Researcher: The target is acyl carrier protein from the Agrobacterium tumefaciens complex, with this sequence: MADNNVFERIKNTMVNCQQFPADLITADATIEILGGDSLDDIELSLLLEEEFNIDIHDGTFDVNTPISDIAKAIEGIIANG

The starting minibinder is: PSDEEVSAEIRRLLRDLLRFRRGEISREEMEEILEEAERFQEEVEEEGVDEDLSEPLSKAIPKIKRHLAAAQ

Computed backbone of the complex, before any changes:
């Protein structure tokens, strides 16, 4: 239930703040597939910390992490927060 | 600098850049932050840290410069 809302917010962040193409951001997409690199990965983690008001530990996700798995990680952090 | 210090600096730089883009940090403050980042990069290059850590730092500095140039 909550994963659709979190996923949508991640997607909007990637589109609005990092200019990734919205139509290519699917559950299986990764930063690497979208043409991003390690700086984009670090930037996304910081943007999501602000979006969700959480701390994201280094290594929680990387350029190869599917967006749906990033969403699950965020949900887990929120649940424990 | 240790791997943890390099990683922390990259995150600080990107957070400060985000604040600058939102108008929360003045141009002068961001320029000072950039100068400190360039000095830190010199230390990193002198000590020869792992490329997996130095690469994002080497990309962050040009990104900050591009945003400062655009803001005039």

Modeller: All structures here are computer models, and every effect on binding is predicted from them rather than measured.

Researcher: What does L14→A + E55→Q do to the binder?

Modeller: The predicted effect is negative. Binder L14, on helix 1, rests against target L39, I42, E43 and L46, while E55, on helix 3, only grazes target S38. The variant cannot be placed reliably on the target. Alanine probably leaves that largely hydrophobic patch uncovered, though the mutations are not separated.

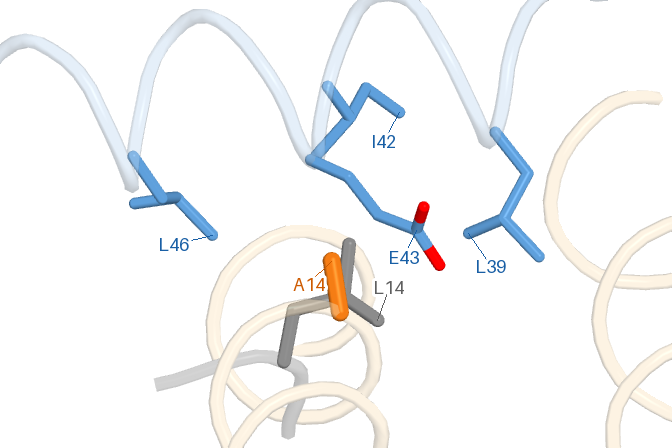
L14→A beside target L39, I42, E43 and L46, with the old side chain gray, the new one orange and target residues blue. In every panel, a dashed line is a polar contact in that particular model; the text follows the consensus of the predictions, so the two can differ.

Researcher: What about K59→W?

Modeller: It ranks far worse. Binder K59, on helix 3, lies against target D37 and L39 and forms a salt bridge with D37. With tryptophan, no dependable binding arrangement emerges. A rigid, neutral ring is presumably a poor substitute for a flexible chain with a charged tip.

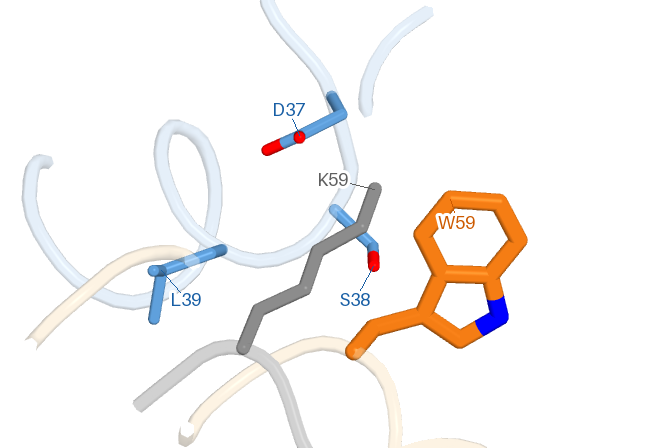
K59→W with target D37, S38 and L39.

Researcher: And S7→K + R21→K?

Modeller: That is a large predicted loss. Both sit on binder helix 1 at the fringe of the interface, S7 brushing target D58 and R21 brushing target C17. The variant's position becomes uncertain, which such faint contacts do not explain.

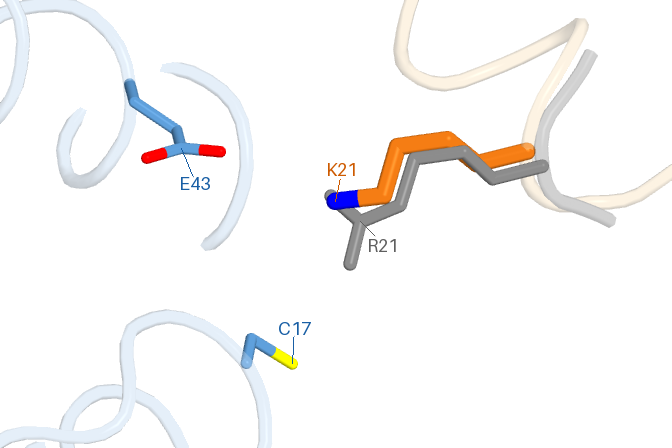
R21→K with target C17 and E43.

Researcher: How does R11→M + L14→F fare?

Modeller: It is far less likely to bind, by the model. Binder R11, on helix 1, forms salt bridges with target E49 and D58, hydrogen-bonds to S45 and leans on L46. Methionine cannot supply the charge, and phenylalanine may crowd the patch L14 covers. Either could be why the variant has no settled placement.

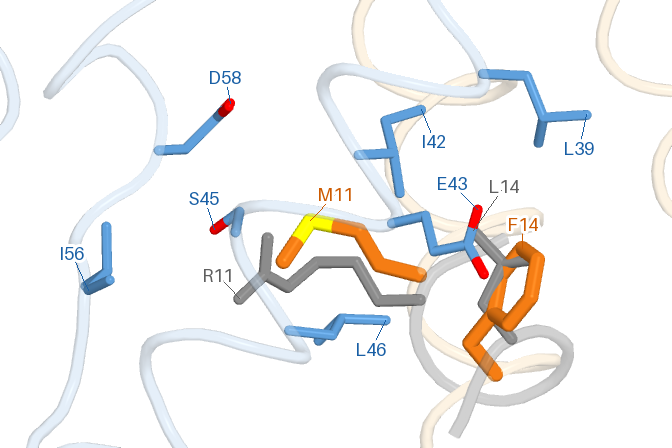
R11→M + L14→F with target L39, I42, E43, S45, L46, I56 and D58.

Researcher: And R11→H + L14→W?

Modeller: The predicted effect is strongly negative, with no reliable complex. Histidine is shorter than arginine and mostly uncharged, so it is unlikely to span target E49 and D58. Tryptophan adds considerable bulk against target L39 and I42. Their separate effects are unknown.

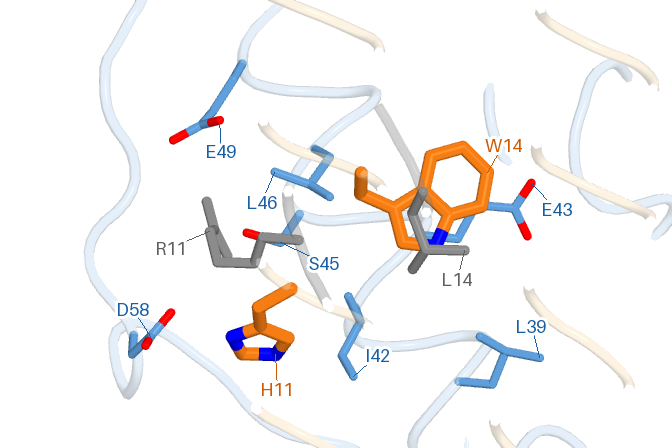
R11→H + L14→W with target L39, I42, E43, S45, L46, E49 and D58.

Researcher: What happens with P56→Y?

Modeller: It ranks far worse. Binder P56, on helix 3, tucks its small ring against target I42. The tyrosine variant finds no clear fit, perhaps because its much larger ring lacks room there.

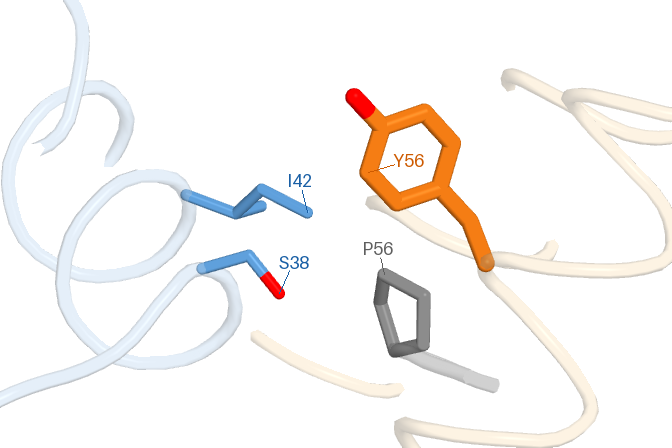
P56→Y with target S38 and I42.

Researcher: What about L14→M?

Modeller: That gives a predicted gain and becomes the working design. Binder M14 keeps target L39 and I42 but gives up E43 and L46, which binder L18 now touches. Binder I10 leaves target I42, K59 stops packing against target D37, and K63 loses its salt bridge to target E43. The contacts alone do not account for the gain. Methionine is about leucine's size but unbranched, so its flexibility may let the helix settle more comfortably.

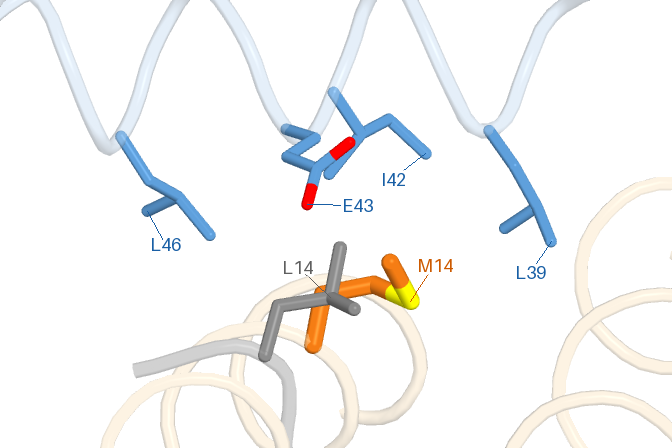
L14→M with target L39, I42, E43 and L46.

Researcher: On that design, what does E55→R do?

Modeller: It is less likely to bind, by the model. Binder E55 grazes target S38, whereas arginine makes no lasting contact. Binder I10 regains target I42 and K63 regains target E43, but L18 loses E43. This exchange offers no clear explanation, though it shows that adding positive charge does not automatically help against an acidic target.

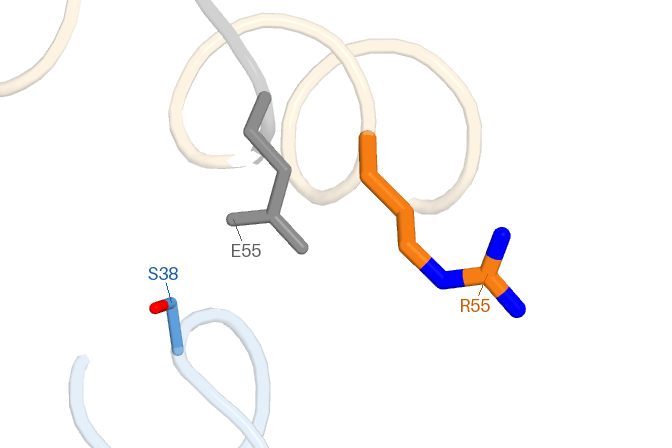
E55→R with target S38.

Researcher: And R21→K + A60→L?

Modeller: The pair ranks better, and both mutations join the working design. Binder R21 has a salt bridge to target E43 at this stage, while K21 only brushes that residue. On helix 3, L60 rests on target L39 as alanine does, but offers more hydrophobic surface. Binder M14 extends to target E43 and L46, and P56 meets target I42. Fuller packing plausibly outweighs the lost bridge, although neither mutation can be credited alone.

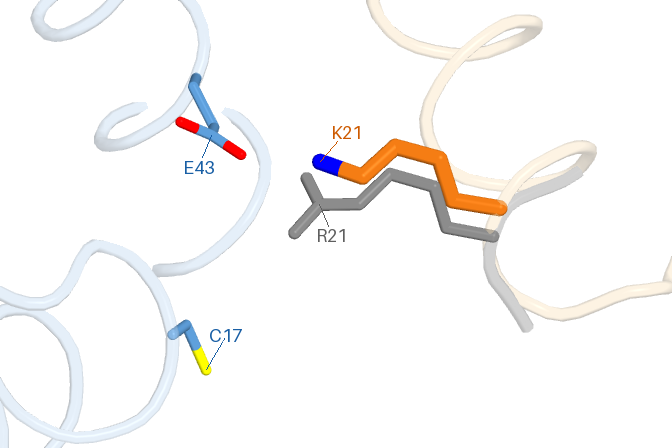
R21→K with target C17 and E43.

Researcher: How about R15→L + L60→Y?

Modeller: The predicted loss is large, and the binder's placement becomes unreliable. Binder R15, on helix 1, lies along target L46 and pairs with E49. Leucine could offer packing but no charge. Tyrosine at binder position 60 may also be too bulky beside target L39.

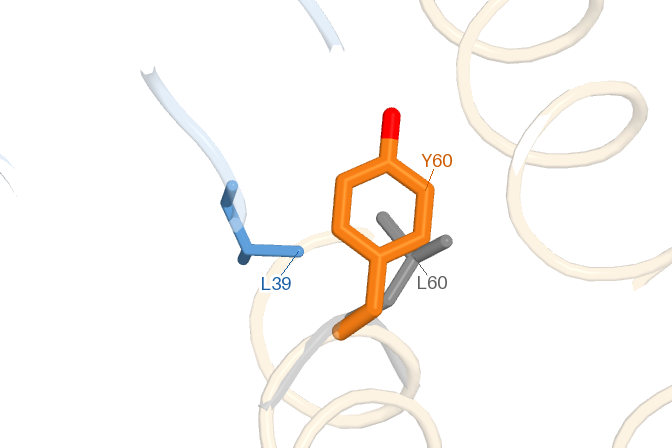
L60→Y beside target L39, with the variant laid onto the earlier design's pose.

Researcher: What comes of R22→P + K59→R?

Modeller: They rank far worse. Binder R22, on helix 1, loses its salt bridge to target E50, and proline makes no steady contact. Binder R59 keeps the bridge to target D37 and packs against it, but leaves L39. Binder E55 also loses the hydrogen bond it makes to target S38 in the working design. Proline is a plausible culprit, since it removes a charge and can disrupt a helix, but it is not tried alone.

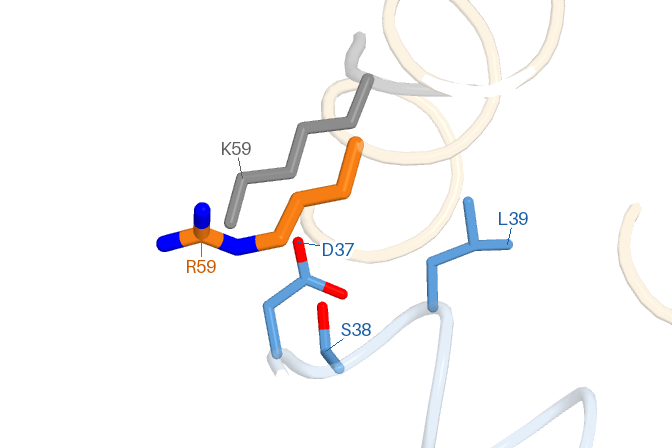
K59→R with target D37, S38 and L39.

Researcher: And S7→K + M14→W?

Modeller: The design is much less likely to bind, by the model, and has no dependable position. Binder M14 fits against target L39, I42, E43 and L46, where tryptophan may be too large. However, S7→K, near target D58, also appears in an earlier large loss, so either could be responsible.

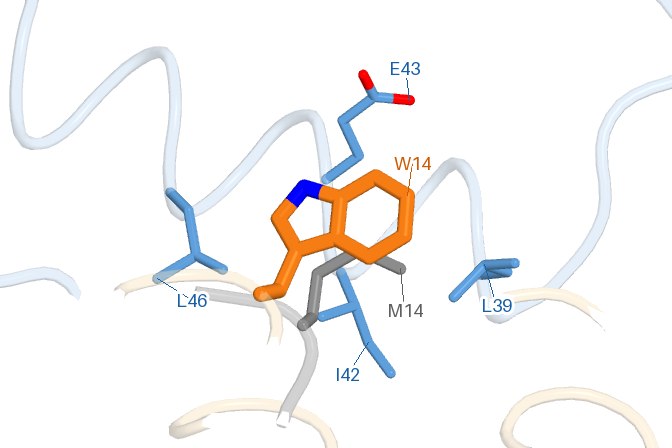
M14→W with target L39, I42, E43 and L46.

Researcher: What does R15→W + E55→S do?

Modeller: Its predicted effect is strongly negative. Binder W15 only skims target L46 and E50, giving up arginine's packing on L46 and its bridge to E49. Binder S55 loses glutamate's hydrogen bond to target S38, perhaps because it is too short. Both helices shed a polar link, and either loss may matter.

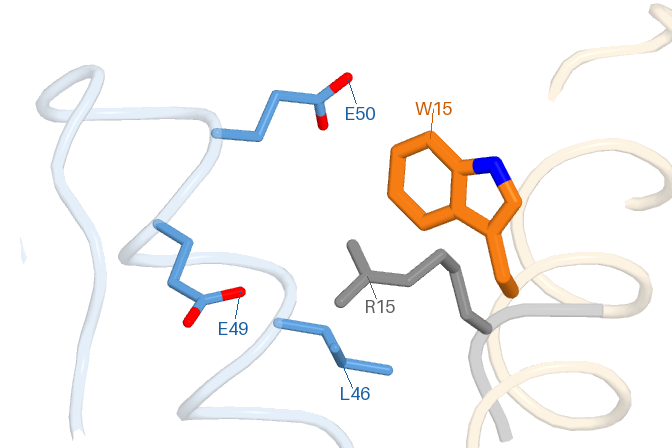
R15→W with target L46, E49 and E50.

Researcher: What about R11→L by itself?

Modeller: It ranks far worse, with no convincing placement. Binder R11 links target E49 and D58 through salt bridges and hydrogen-bonds to S45, none of which leucine's side chain can do. This round isolates the position and suggests that arginine's long reach and charged tip anchor the binder.

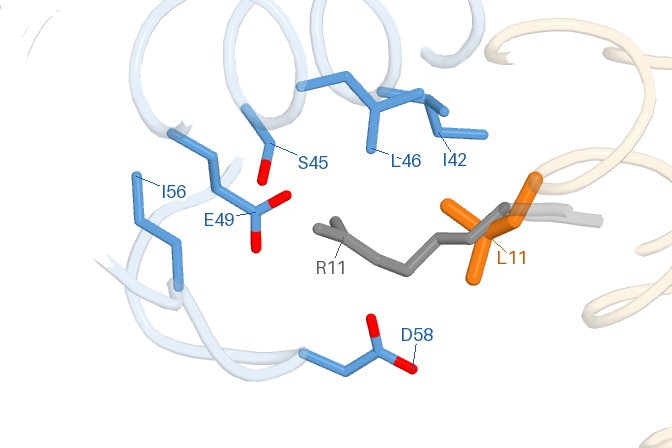
R11→L with target I42, S45, L46, E49, I56 and D58.

Researcher: And A8→V + R15→S?

Modeller: Together they bring a large predicted loss. Binder position 8, on helix 1, makes no steady target contact with either side chain. Binder S15 scarcely reaches target L46 and has no bridge to E49. That points toward position 15, though valine could also weaken the helix.

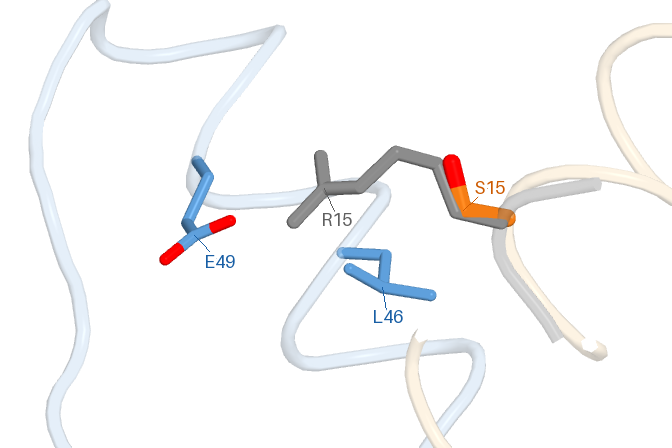
R15→S with target L46 and E49.

Researcher: How does A8→L + L60→W fare?

Modeller: It is far less likely to bind, by the model, and its arrangement on the target is unclear. Binder A8 has no steady contact to lose, while L60 sits against target L39. Crowding by tryptophan is the likelier cause, but the pairing leaves that open.

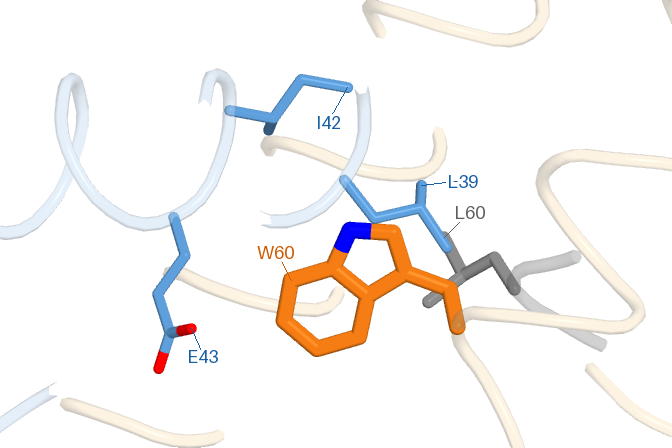
L60→W with target L39, I42 and E43.

Researcher: What about R15→V alone?

Modeller: The predicted effect is strongly negative, and no reliable complex forms in the model. Valine is short, uncharged and poorly suited to helices, whereas binder R15 stretches across target L46 to E49. Changing this position is enough for a large loss, which fits the paired rounds with leucine, tryptophan and serine.

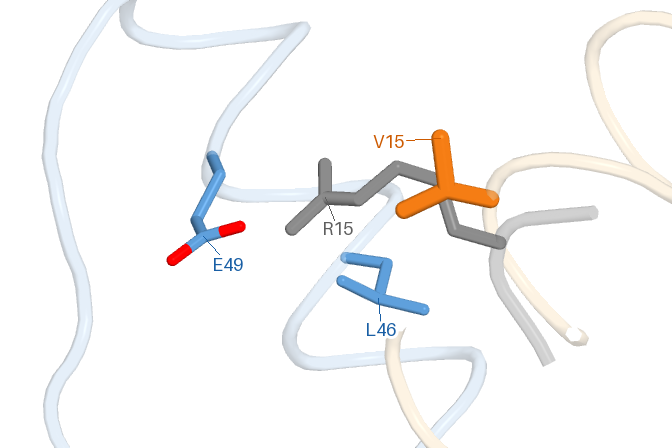
R15→V with target L46 and E49.

Researcher: And L18→I + P56→Q?

Modeller: This is a predicted gain, and both mutations are carried into the working design. On binder helix 1, I18 keeps leucine's contacts with target E43 and L46 and adds L47. Binder Q56 rests on target S38 instead of proline's partner I42, while binder E55 loses its hydrogen bond to S38. Isoleucine's branching may suit the hydrophobic surface, and glutamine the polar edge, but their contributions are not separated.

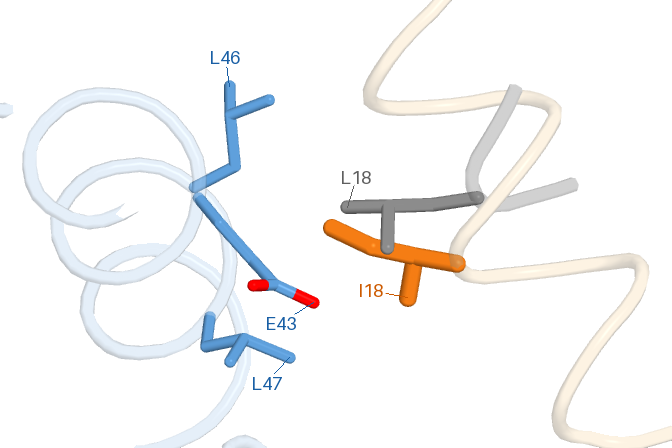
L18→I with target E43, L46 and L47.

Researcher: What does R15→S + L60→R do?

Modeller: It ranks far worse, and the binder has no settled position. In the working design, binder R15 packs against target L46 without a bridge to E49, so its length may matter as well as its charge. Serine offers neither. Arginine at binder position 60 also replaces a hydrophobic partner for target L39 with a charged one, and either change could contribute.

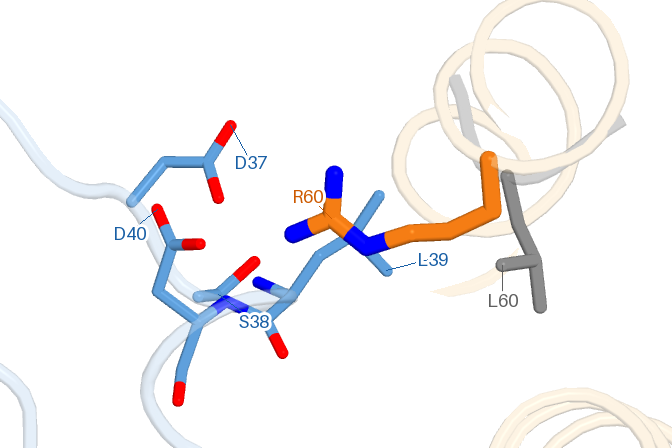
L60→R beside target D37, S38, L39 and D40, with the variant laid onto the earlier design's pose.

Researcher: Which design comes out best overall?

Modeller: The one carrying L14→M + L18→I + R21→K + P56→Q + A60→L. It ranks far better than the start, and its predicted interface is confident. Its sequence is: PSDEEVSAEIRRLMRDLIRFKRGEISREEMEEILEEAERFQEEVEEEGVDEDLSEQLSKLIPKIKRHLAAAQ

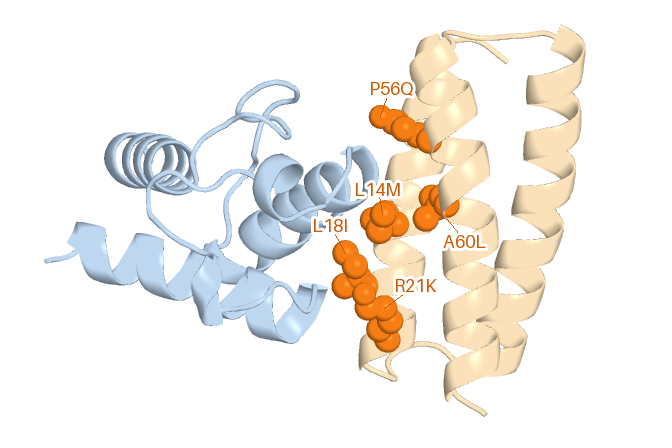
The whole final complex, with the target pale blue, the binder pale orange and the side chains that differ from the start as orange spheres.

Researcher: So what does this target want from a binder?

Modeller: The predictions favor medium-sized hydrophobic side chains over the target's helical patch of L39, I42, L46 and L47. Binder M14 covers the center, I18 reaches L46 and L47, and L60 and the stem of K59 lie against L39. Only the methionine's benefit is shown in isolation.

Around that patch, they favor long, positive side chains placed to meet the target's acids. In the final model, binder R11 pairs with target E49 and D58, K21 with E43, and R22 with E50. Binder R15 lies along target L46, and Q56 meets target S38 at the edge. The evidence for keeping arginine is clearest at positions 11 and 15.

The predictions argue against short or neutral replacements for those two arginines, against large aromatic rings at binder positions 56 and 59, and against arginine at 55, where it finds no partner. From paired mutations only, they also discourage aromatics at 14 and 60, alanine at 14, arginine at 60, proline at 22 and lysine at 7.